Side-chain replacements in a minibinder against an Asp23/Gls24 family protein

The target was an Asp23/Gls24 family envelope stress response protein from Erysipelothrix sp., or possibly one domain of it. Its site was a largely helical surface of hydrophobic side chains bordered by charged and polar ones.

Target sequence: MAHEYFRSEASKLGSVHITYSVIEHIARIGIEEIEGFVVVDGSFRKGINATVEKGLTKIDIDIKVKYGFNADRIARQIQDRVVRDVRQMADVVVEKVNVNVLGFHFE

Starting binder, 68 residues: DEEKEYKKKMMRKAIKVLQYLIEQIEELEESGDEEGEEEIEALIDFIASMKPKFKKLAEEIQELEKNQ

Modelled complex:
Amino acid sequence: MAHEYFRSEASKLGSVHITYSVIEHIARIGIEEIEGFVVVDGSFRKGINATVEKGLTKIDIDIKVKYGFNADRIARQIQDRVVRDVRQMADVVVEKVNVNVLGFHFE
Amino acid sequence: DEEKEYKKKMMRKAIKVLQYLIEQIEELEESGDEEGEEEIEALIDFIASMKPKFKKLAEEIQELEKNQ
């Protein structure tokens, strides 16, 4: 009880950023085993971004799909994996996972 | 079986997450900022919440290996 309340208070003051970063890292690790894409990390925008609006957690993931792989199938695998792993590791319910396919990745 | 492999995969992921959290704590300790102390406490609390779940997971994997 006290730990849950303290995290809520800390989330408002700064731990929200750390908590979001933890959620983003859980998601990044969780999708590593899925083949066929790369996460697109830019200089000004991370490839995985977790936000909370009105108590609802949303995760946006920017990817490029490798040649020979199906974007829709990969997106669904990513969504399923992220929801599951974040729930199990952090006890956070993810309302939505947006997979943004920015293009194709060539070797 | 597939249940055992799933639990092992989750354990490996949990270890990577734990390593990341420890690294973040070390970086914050080096900074010495007052806000860093509150963030360190929050990270420690999160690690504490993770450990019993993954200790139980390790025990479940070990029990499955005994039964197979």
């Amino acid at each position: 009880m006290a730990h849950e309340y303290f995290r809520s208070e800390a989330s408002k003051l700064g731990s929200v950023h750390i908590t979001y970063s933890v959620i983003e890292h859980i998601a990044r690790i969780g999708i590593e085993e899925i083949e066929g894409f790369v996460v697109v990390d830019g200089s000004f925008r991370k490839g995985i971004n977790a936000t909370v609006e009105k108590g609802l957690t949303k995760i946006d993931i920017d990817i490029k799909v490798k040649y020979g792989f199906n974007a829709d199938r990969i997106a669904r695998q990513i969504q399923d994996r992220v929801v599951r792993d974040v729930r199990q590791m952090a006890d956070v319910v993810v309302e939505k996972v947006n997979v943004n396919v920015l293009g194709f990745h060539f070797e | 079986d597939e249940e055992k492999e799933y639990k092992k995969k989750m354990m490996r992921k949990a270890i990577k997450v734990l390593q990341y959290l420890i690294e973040q704590i070390e970086e914050l300790e080096e900074s010495g900022d007052e806000e860093g102390e509150e963030e360190i406490e929050a990270l420690i609390d999160f690690i504490a919440s993770m450990k019993p779940k993954f200790k139980k997971l390790a025990e479940e994997i070990q029990e499955l290996e005994k039964n197979q």

Initially, the binder's two helices covered target I18, V22, I26, I29, M89 and A90, while binder lysines paired with target E32, E33, D85 and D91. All structures, and all verdicts on binding, came from computation rather than measurement. Each round modified the running best, beginning with the starting binder, and replacements were carried forward only where stated.

Round 1. The replacements were K to Y at position 16 and M to I at position 50. In the first helix, K16 had lain against target I29 and formed a salt bridge with E32; in the second, M50 had grazed target M89. The variant's predicted hold on the target was far weaker than that of the running best. No reliable complex emerged; losing the charge pair may have contributed, but the replacements were not tested separately.

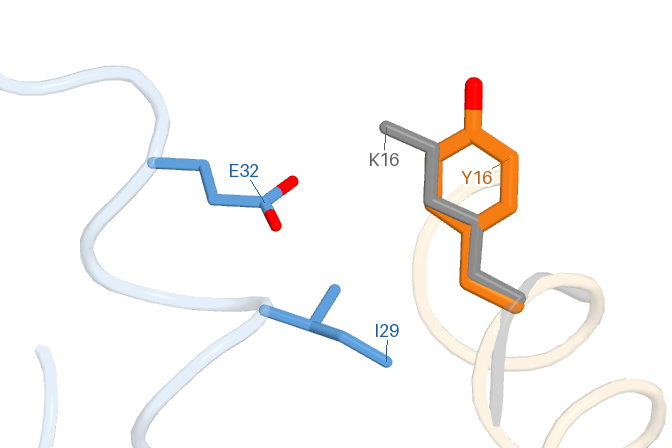
K to Y at position 16 with target I29 and E32, showing the old side chain in gray, the new in orange and target residues in blue. These views use one predicted model apiece and draw its polar contacts as dashes; a bond that most other predictions lack is treated as absent in the text.

Round 2. Position 42, in the second helix, was changed from A to V. The alanine had only brushed target S15. The binder was predicted to be tighter and became the running best. Valine rested against target S15 and I18, and binder V17 gained contact with target M89. The extra methyl groups probably filled space that alanine had left open.

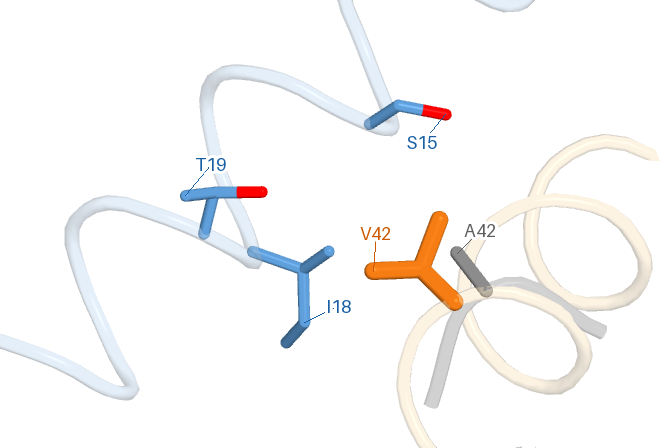
A to V at position 42, with target S15, I18 and T19.

Round 3. K to L at position 4 accompanied Y to L at position 20, both in the first helix. K4 had made no lasting target contact, whereas Y20 had leaned on target H25. Predicted binding moved upward, and both replacements were kept. L4 stayed free of the target, L20 touched target H25 and I29, and binder Q24 gained hydrogen bonds to target S21 and H25. Improved packing around position 20 was a plausible, though not isolated, cause.

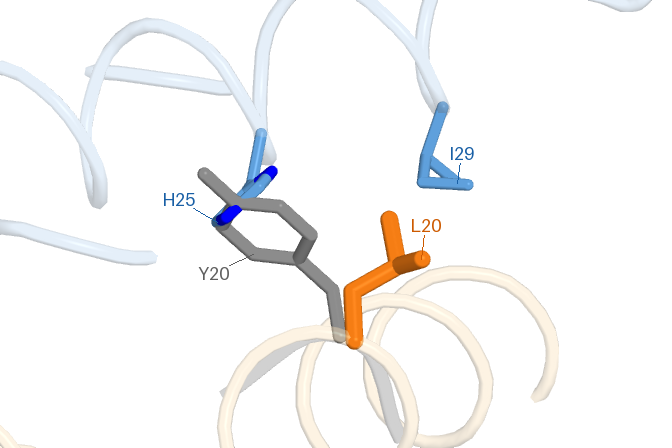
Y to L at position 20, with target H25 and I29 and the earlier binder superimposed on the new complex.

Round 4. The replacement was Q to A at position 62, a second-helix site without persistent target contact. Modelled binding was about as strong as in the running best, which was retained. Alanine also made no contact, consistent with a position outside the interface, although binder E35 reached the target's N terminus and binder V42 lost target I18.

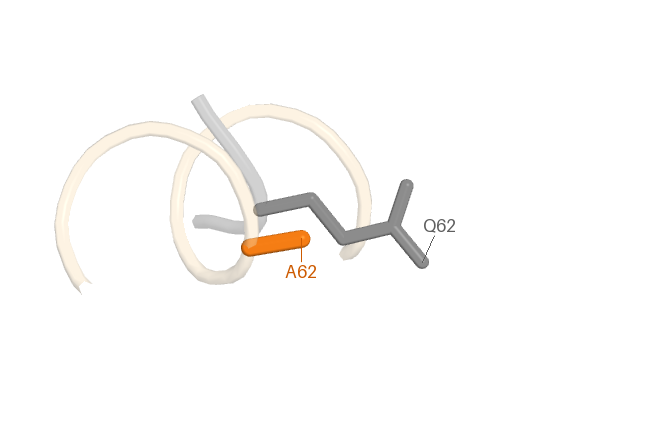
Q to A at position 62, with no target residue near enough to show.

Round 5. K to D at position 13 was combined with L to I at position 43. K13 had lain across target I29, G30 and M89 and paired with D85; L43 had skimmed target T19, S21 and V22. The binder was predicted to be much looser. D13 kept target I29 but sat near the acidic E33 and D85, while I43 grazed target I18. Charge repulsion probably contributed, although the share of each replacement was unknown.

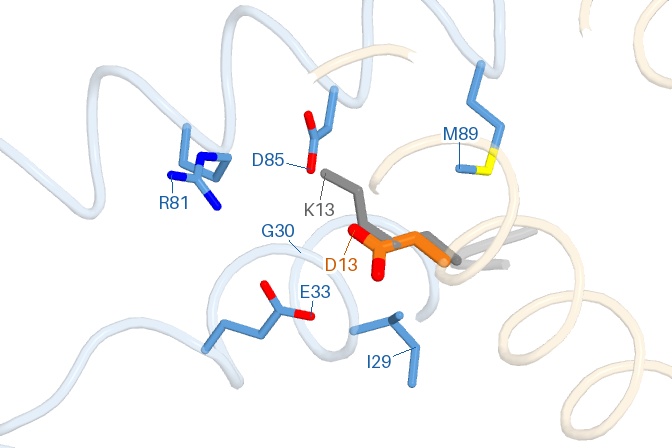
K to D at position 13, with target I29, G30, E33, R81, D85 and M89.

Round 6. The replacements were K to I at position 16 and K to V at position 53. K16 had touched target I29 and paired with E32; K53 had paired with target D91 and hydrogen-bonded to the M89 backbone. Predicted binding fell steeply. I16 still met target I29, but V53 scarcely reached target Q88. Hydrophobic contact apparently could not make up for the lysines' combined polar interactions.

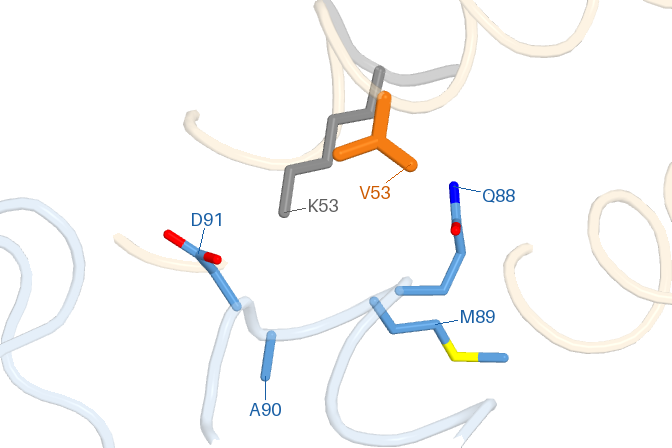
K to V at position 53, with target Q88, M89, A90 and D91.

Round 7. Position 38 was changed from E to D. The glutamate, in the second helix, had made glancing contact with target Y5. Computed binding roughly matched the running best, which stayed in place. The shorter aspartate kept the charge without a persistent contact, suggesting that the original contact mattered little.

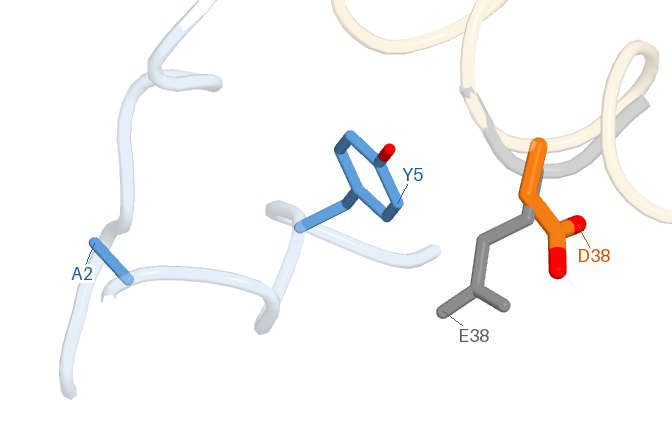
E to D at position 38, with target A2 and Y5.

Round 8. Y to D at position 6 was paired with A to P at position 14. Y6 had rested on target R84 and hydrogen-bonded to Q88; A14 had brushed target M89. The binder was expected to be far looser, and it could not be placed reliably. Proline, which lacks a backbone amide hydrogen, may have disrupted the first helix, and losing the tyrosine ring may also have mattered.

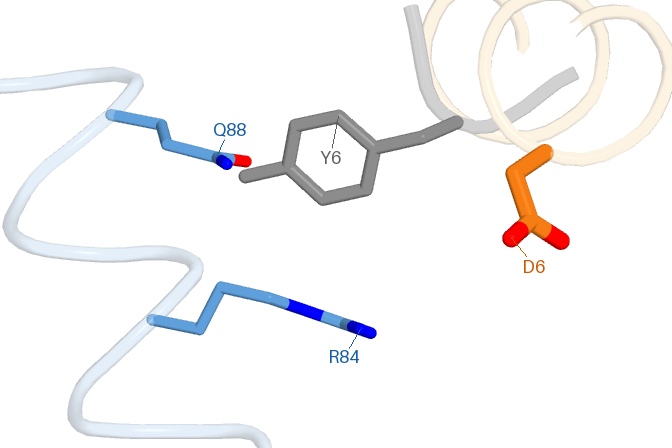
Y to D at position 6, with target R84 and Q88.

Round 9. The replacements were M to H at position 10 and K to Y at position 53. M10 had contacted target Q88 and M89, while K53 had engaged target D91 and the M89 backbone. Predicted binding declined. H10 kept the methionine's partners and added a hydrogen bond to target Q88, while Y53 merely lay against that residue. As in round 6, losing the lysine's interactions was a possible but unisolated cause.

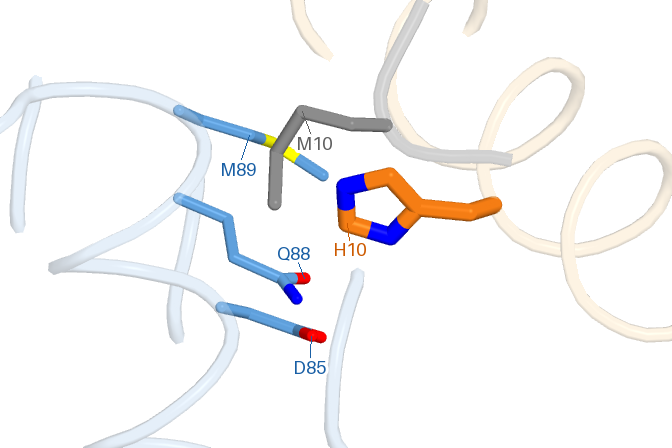
M to H at position 10, with target D85, Q88 and M89.

Round 10. Y to Q at position 6 accompanied E to I at position 39. Y6 had engaged target R84 and Q88, and E39 had hydrogen-bonded to target H3 and S21. The modelled association was weaker than in the running best. Q6 made no lasting contact, and I39 settled against target I18. That hydrophobic contact apparently did not offset the losses at the two positions.

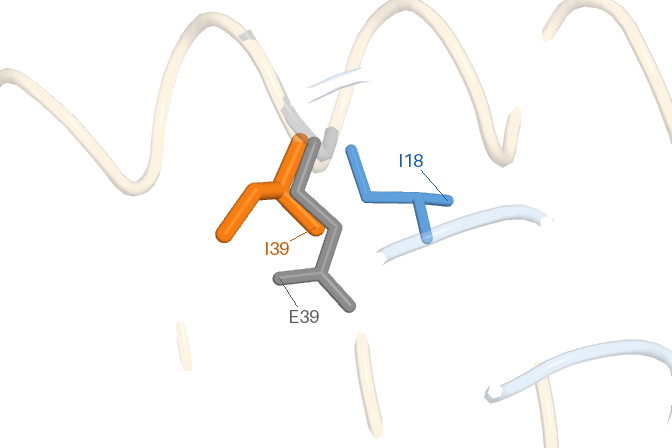
E to I at position 39, with target I18 and the earlier binder superimposed on the new complex.

Round 11. Position 17, in the first helix, was changed from V to Q. The valine had nestled against target I26 and I29. The binder was predicted to be much looser. It sat differently on the target, and glutamine found no stable partner. A longer, polar side chain probably suited this hydrophobic patch poorly.

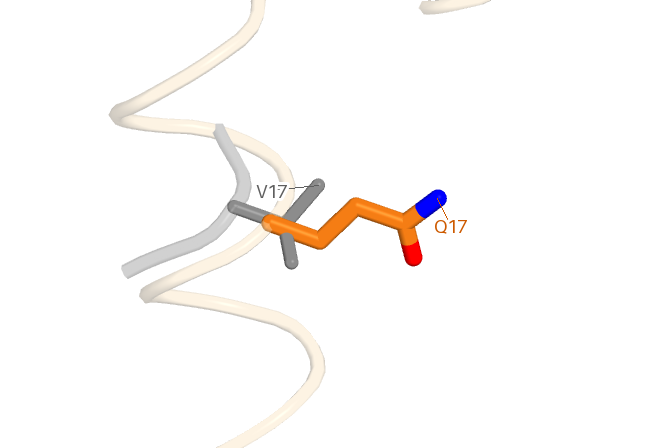
V to Q at position 17, with the earlier binder superimposed on the new complex and no target residue near enough to show.

Round 12. The replacements were K to Q at position 13 and F to M at position 46. K13 had spanned target I29, G30 and M89 and paired with D85; F46 had covered target I18, V22 and A90. Computed binding dropped sharply. No dependable arrangement was found, perhaps because a salt bridge on one helix and aromatic packing on the other were removed together.

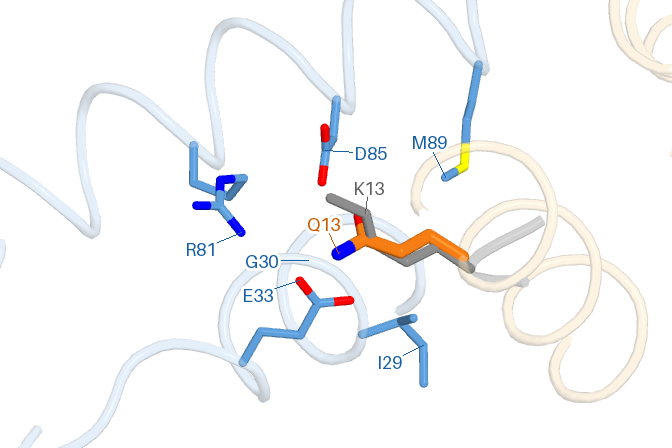
K to Q at position 13, superimposed on the earlier complex, with target I29, G30, E33, R81, D85 and M89.

Round 13. Position 39 was changed from E to S. The glutamate had lain against target H3 and hydrogen-bonded to it and to S21. Predicted binding was weaker than in the running best. Serine touched only target I18, and was probably too short either to keep those bonds or to compensate through packing.

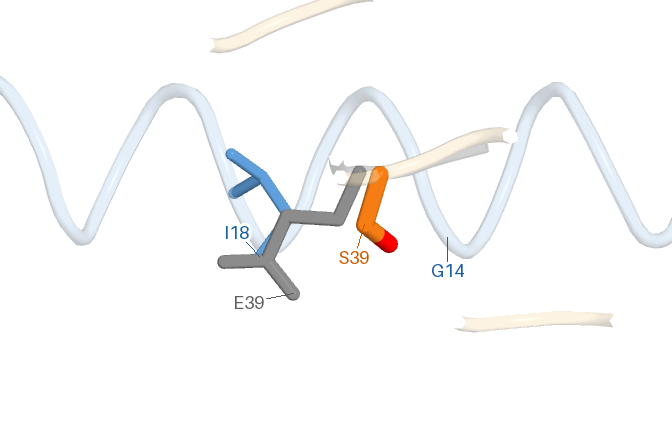
E to S at position 39, with target G14 and I18 and the earlier binder superimposed on the new complex.

Round 14. K to S at position 9 was combined with A to K at position 58. K9 had formed a salt bridge with target E33, while A58 had no regular partner. The binder was predicted to be on par with the running best, which was retained. S9 hardly reached target E33 and K58 stayed unengaged, but binder R12 took over the salt bridge, possibly compensating.

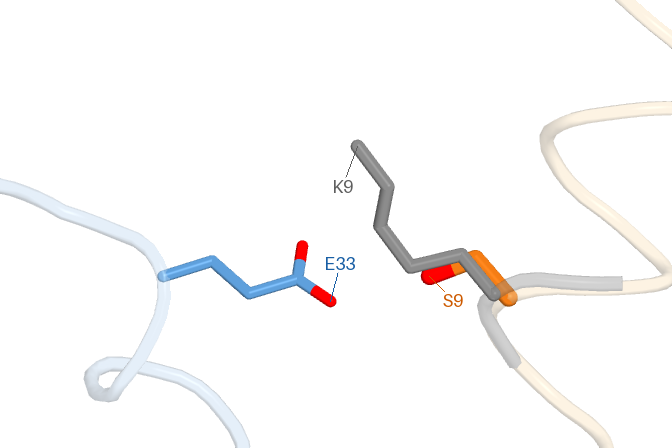
K to S at position 9, with target E33.

Round 15. The replacement was L to W at position 20, where leucine had contacted target H25 and I29. Predicted binding rose, and the variant became the running best. Tryptophan spread over target S21, V22 and H25 and hydrogen-bonded to H25. Its broad ring probably covered this helical surface more fully, although contacts elsewhere also shifted.

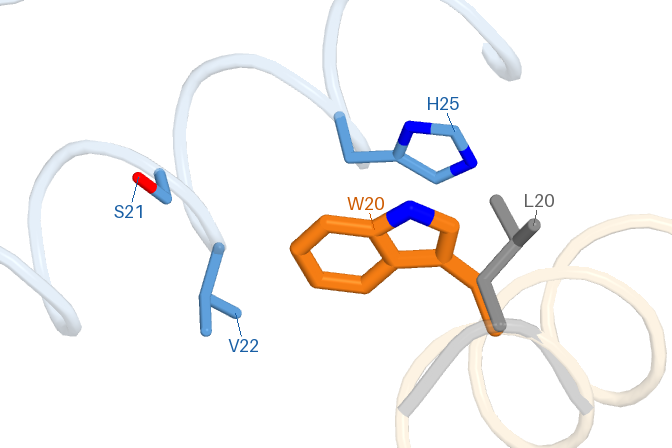
L to W at position 20, with target S21, V22 and H25 and the earlier binder superimposed on the new complex.

Round 16. F to M at position 46 accompanied M to Y at position 50. F46 had sat among target V22, I26, M89 and A90, whereas M50 had grazed M89. The modelled association was far weaker than in the running best. M46 retained only target V22, while Y50 met target M89 and hydrogen-bonded to its backbone. Together with round 12, this suggested a need for the phenyl ring, although methionine was never tested alone.

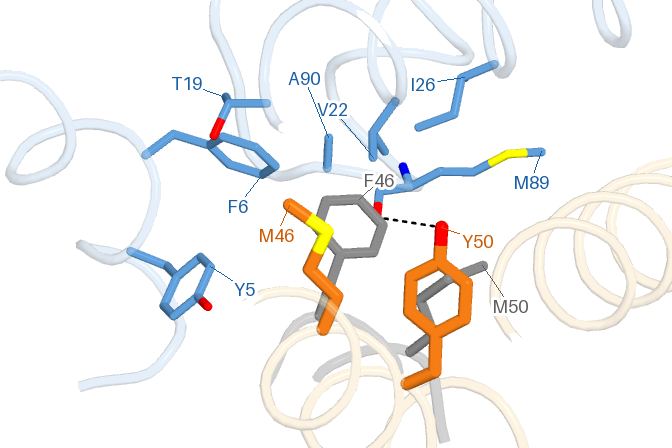
F to M at position 46 and M to Y at position 50, with target residues including V22, I26, M89 and A90.

Round 17. Position 39 was changed from E to M. By now, the glutamate simply rested on target I18. The binder was expected to be about as tight as the running best and was not adopted. Methionine touched target G14 and I18, and binder E34 paired with target R7. With no hydrogen bonds left to lose at position 39, another long side chain apparently sufficed.

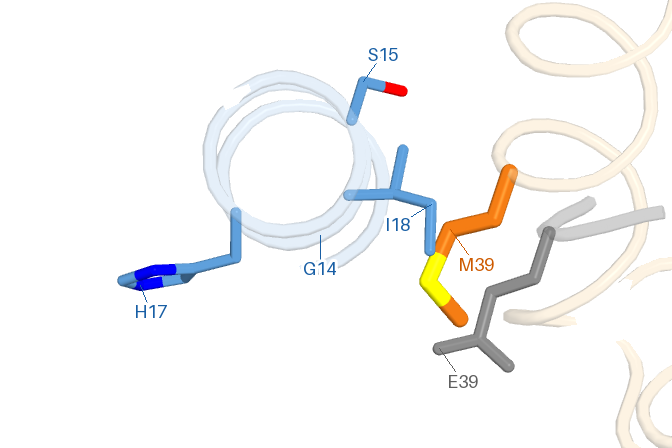
E to M at position 39, with target G14, S15, H17 and I18.

Round 18. The replacements were M to L at position 11 and E to P at position 37. Neither old residue had consistently touched the target. Predicted binding moved upward, and both were carried forward. The new residues also stayed off the target, so direct contacts did not explain the gain. Elsewhere, binder M10, F46 and S49 gained target R84, T19 and D91, respectively, while binder K9 lost its salt bridge.

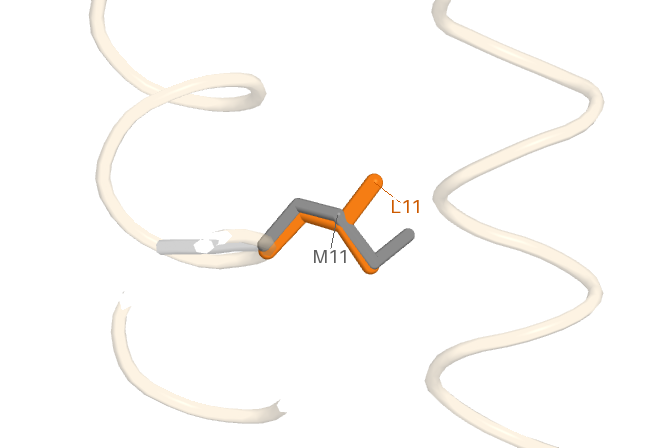
M to L at position 11, with no target residue near enough to show.

Round 19. E to M at position 39 was repeated in the new running best, where glutamate still lay against target I18. Computed binding was about as strong as before, and glutamate was retained. Methionine again met target G14 and I18, suggesting that the added contact offered little.

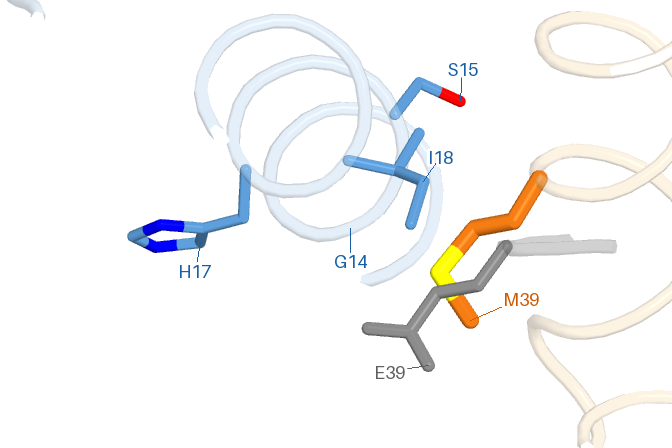
E to M at position 39, with target G14, S15, H17 and I18.

The best design overall came from round 18 and differed from the start by L4, L11, W20, P37 and V42. It was predicted to bind far better than the starting binder, with a confidently modelled interface.

Final sequence: DEELEYKKKMLRKAIKVLQWLIEQIEELEESGDEEGPEEIEVLIDFIASMKPKFKKLAEEIQELEKNQ

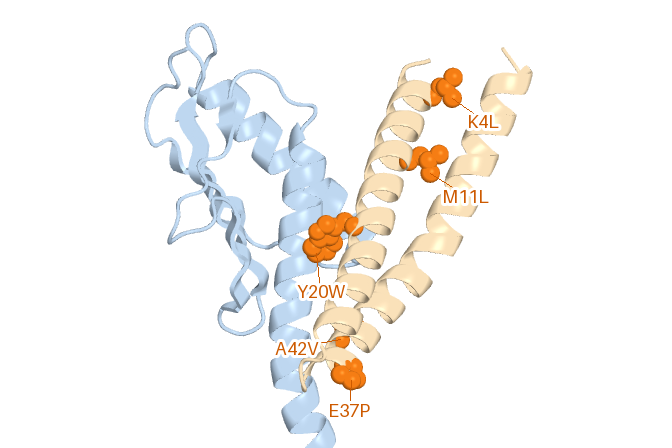
The final complex, with the target in pale blue, the binder in pale orange and side chains differing from the start as orange spheres.

Overall, the predictions favored a hydrophobic centre supplied by both binder helices. Single replacements supported a compact nonpolar residue at position 17 against target I26 and I29, tryptophan at 20 over target S21, V22 and H25, and valine at 42 beside target S15 and I18. Position 39 favored a long side chain, either glutamate or methionine. Paired replacements suggested, less directly, phenylalanine at 46 against target V22 and A90, tyrosine at 6 against target R84, and lysines at 13, 16 and 53 facing target E33 and D85, E32, and D91, respectively. The predictions disfavored glutamine at 17 and serine at 39, along with combinations that removed those lysines or aromatic rings, placed an acid at 13, or put proline within the first helix at 14.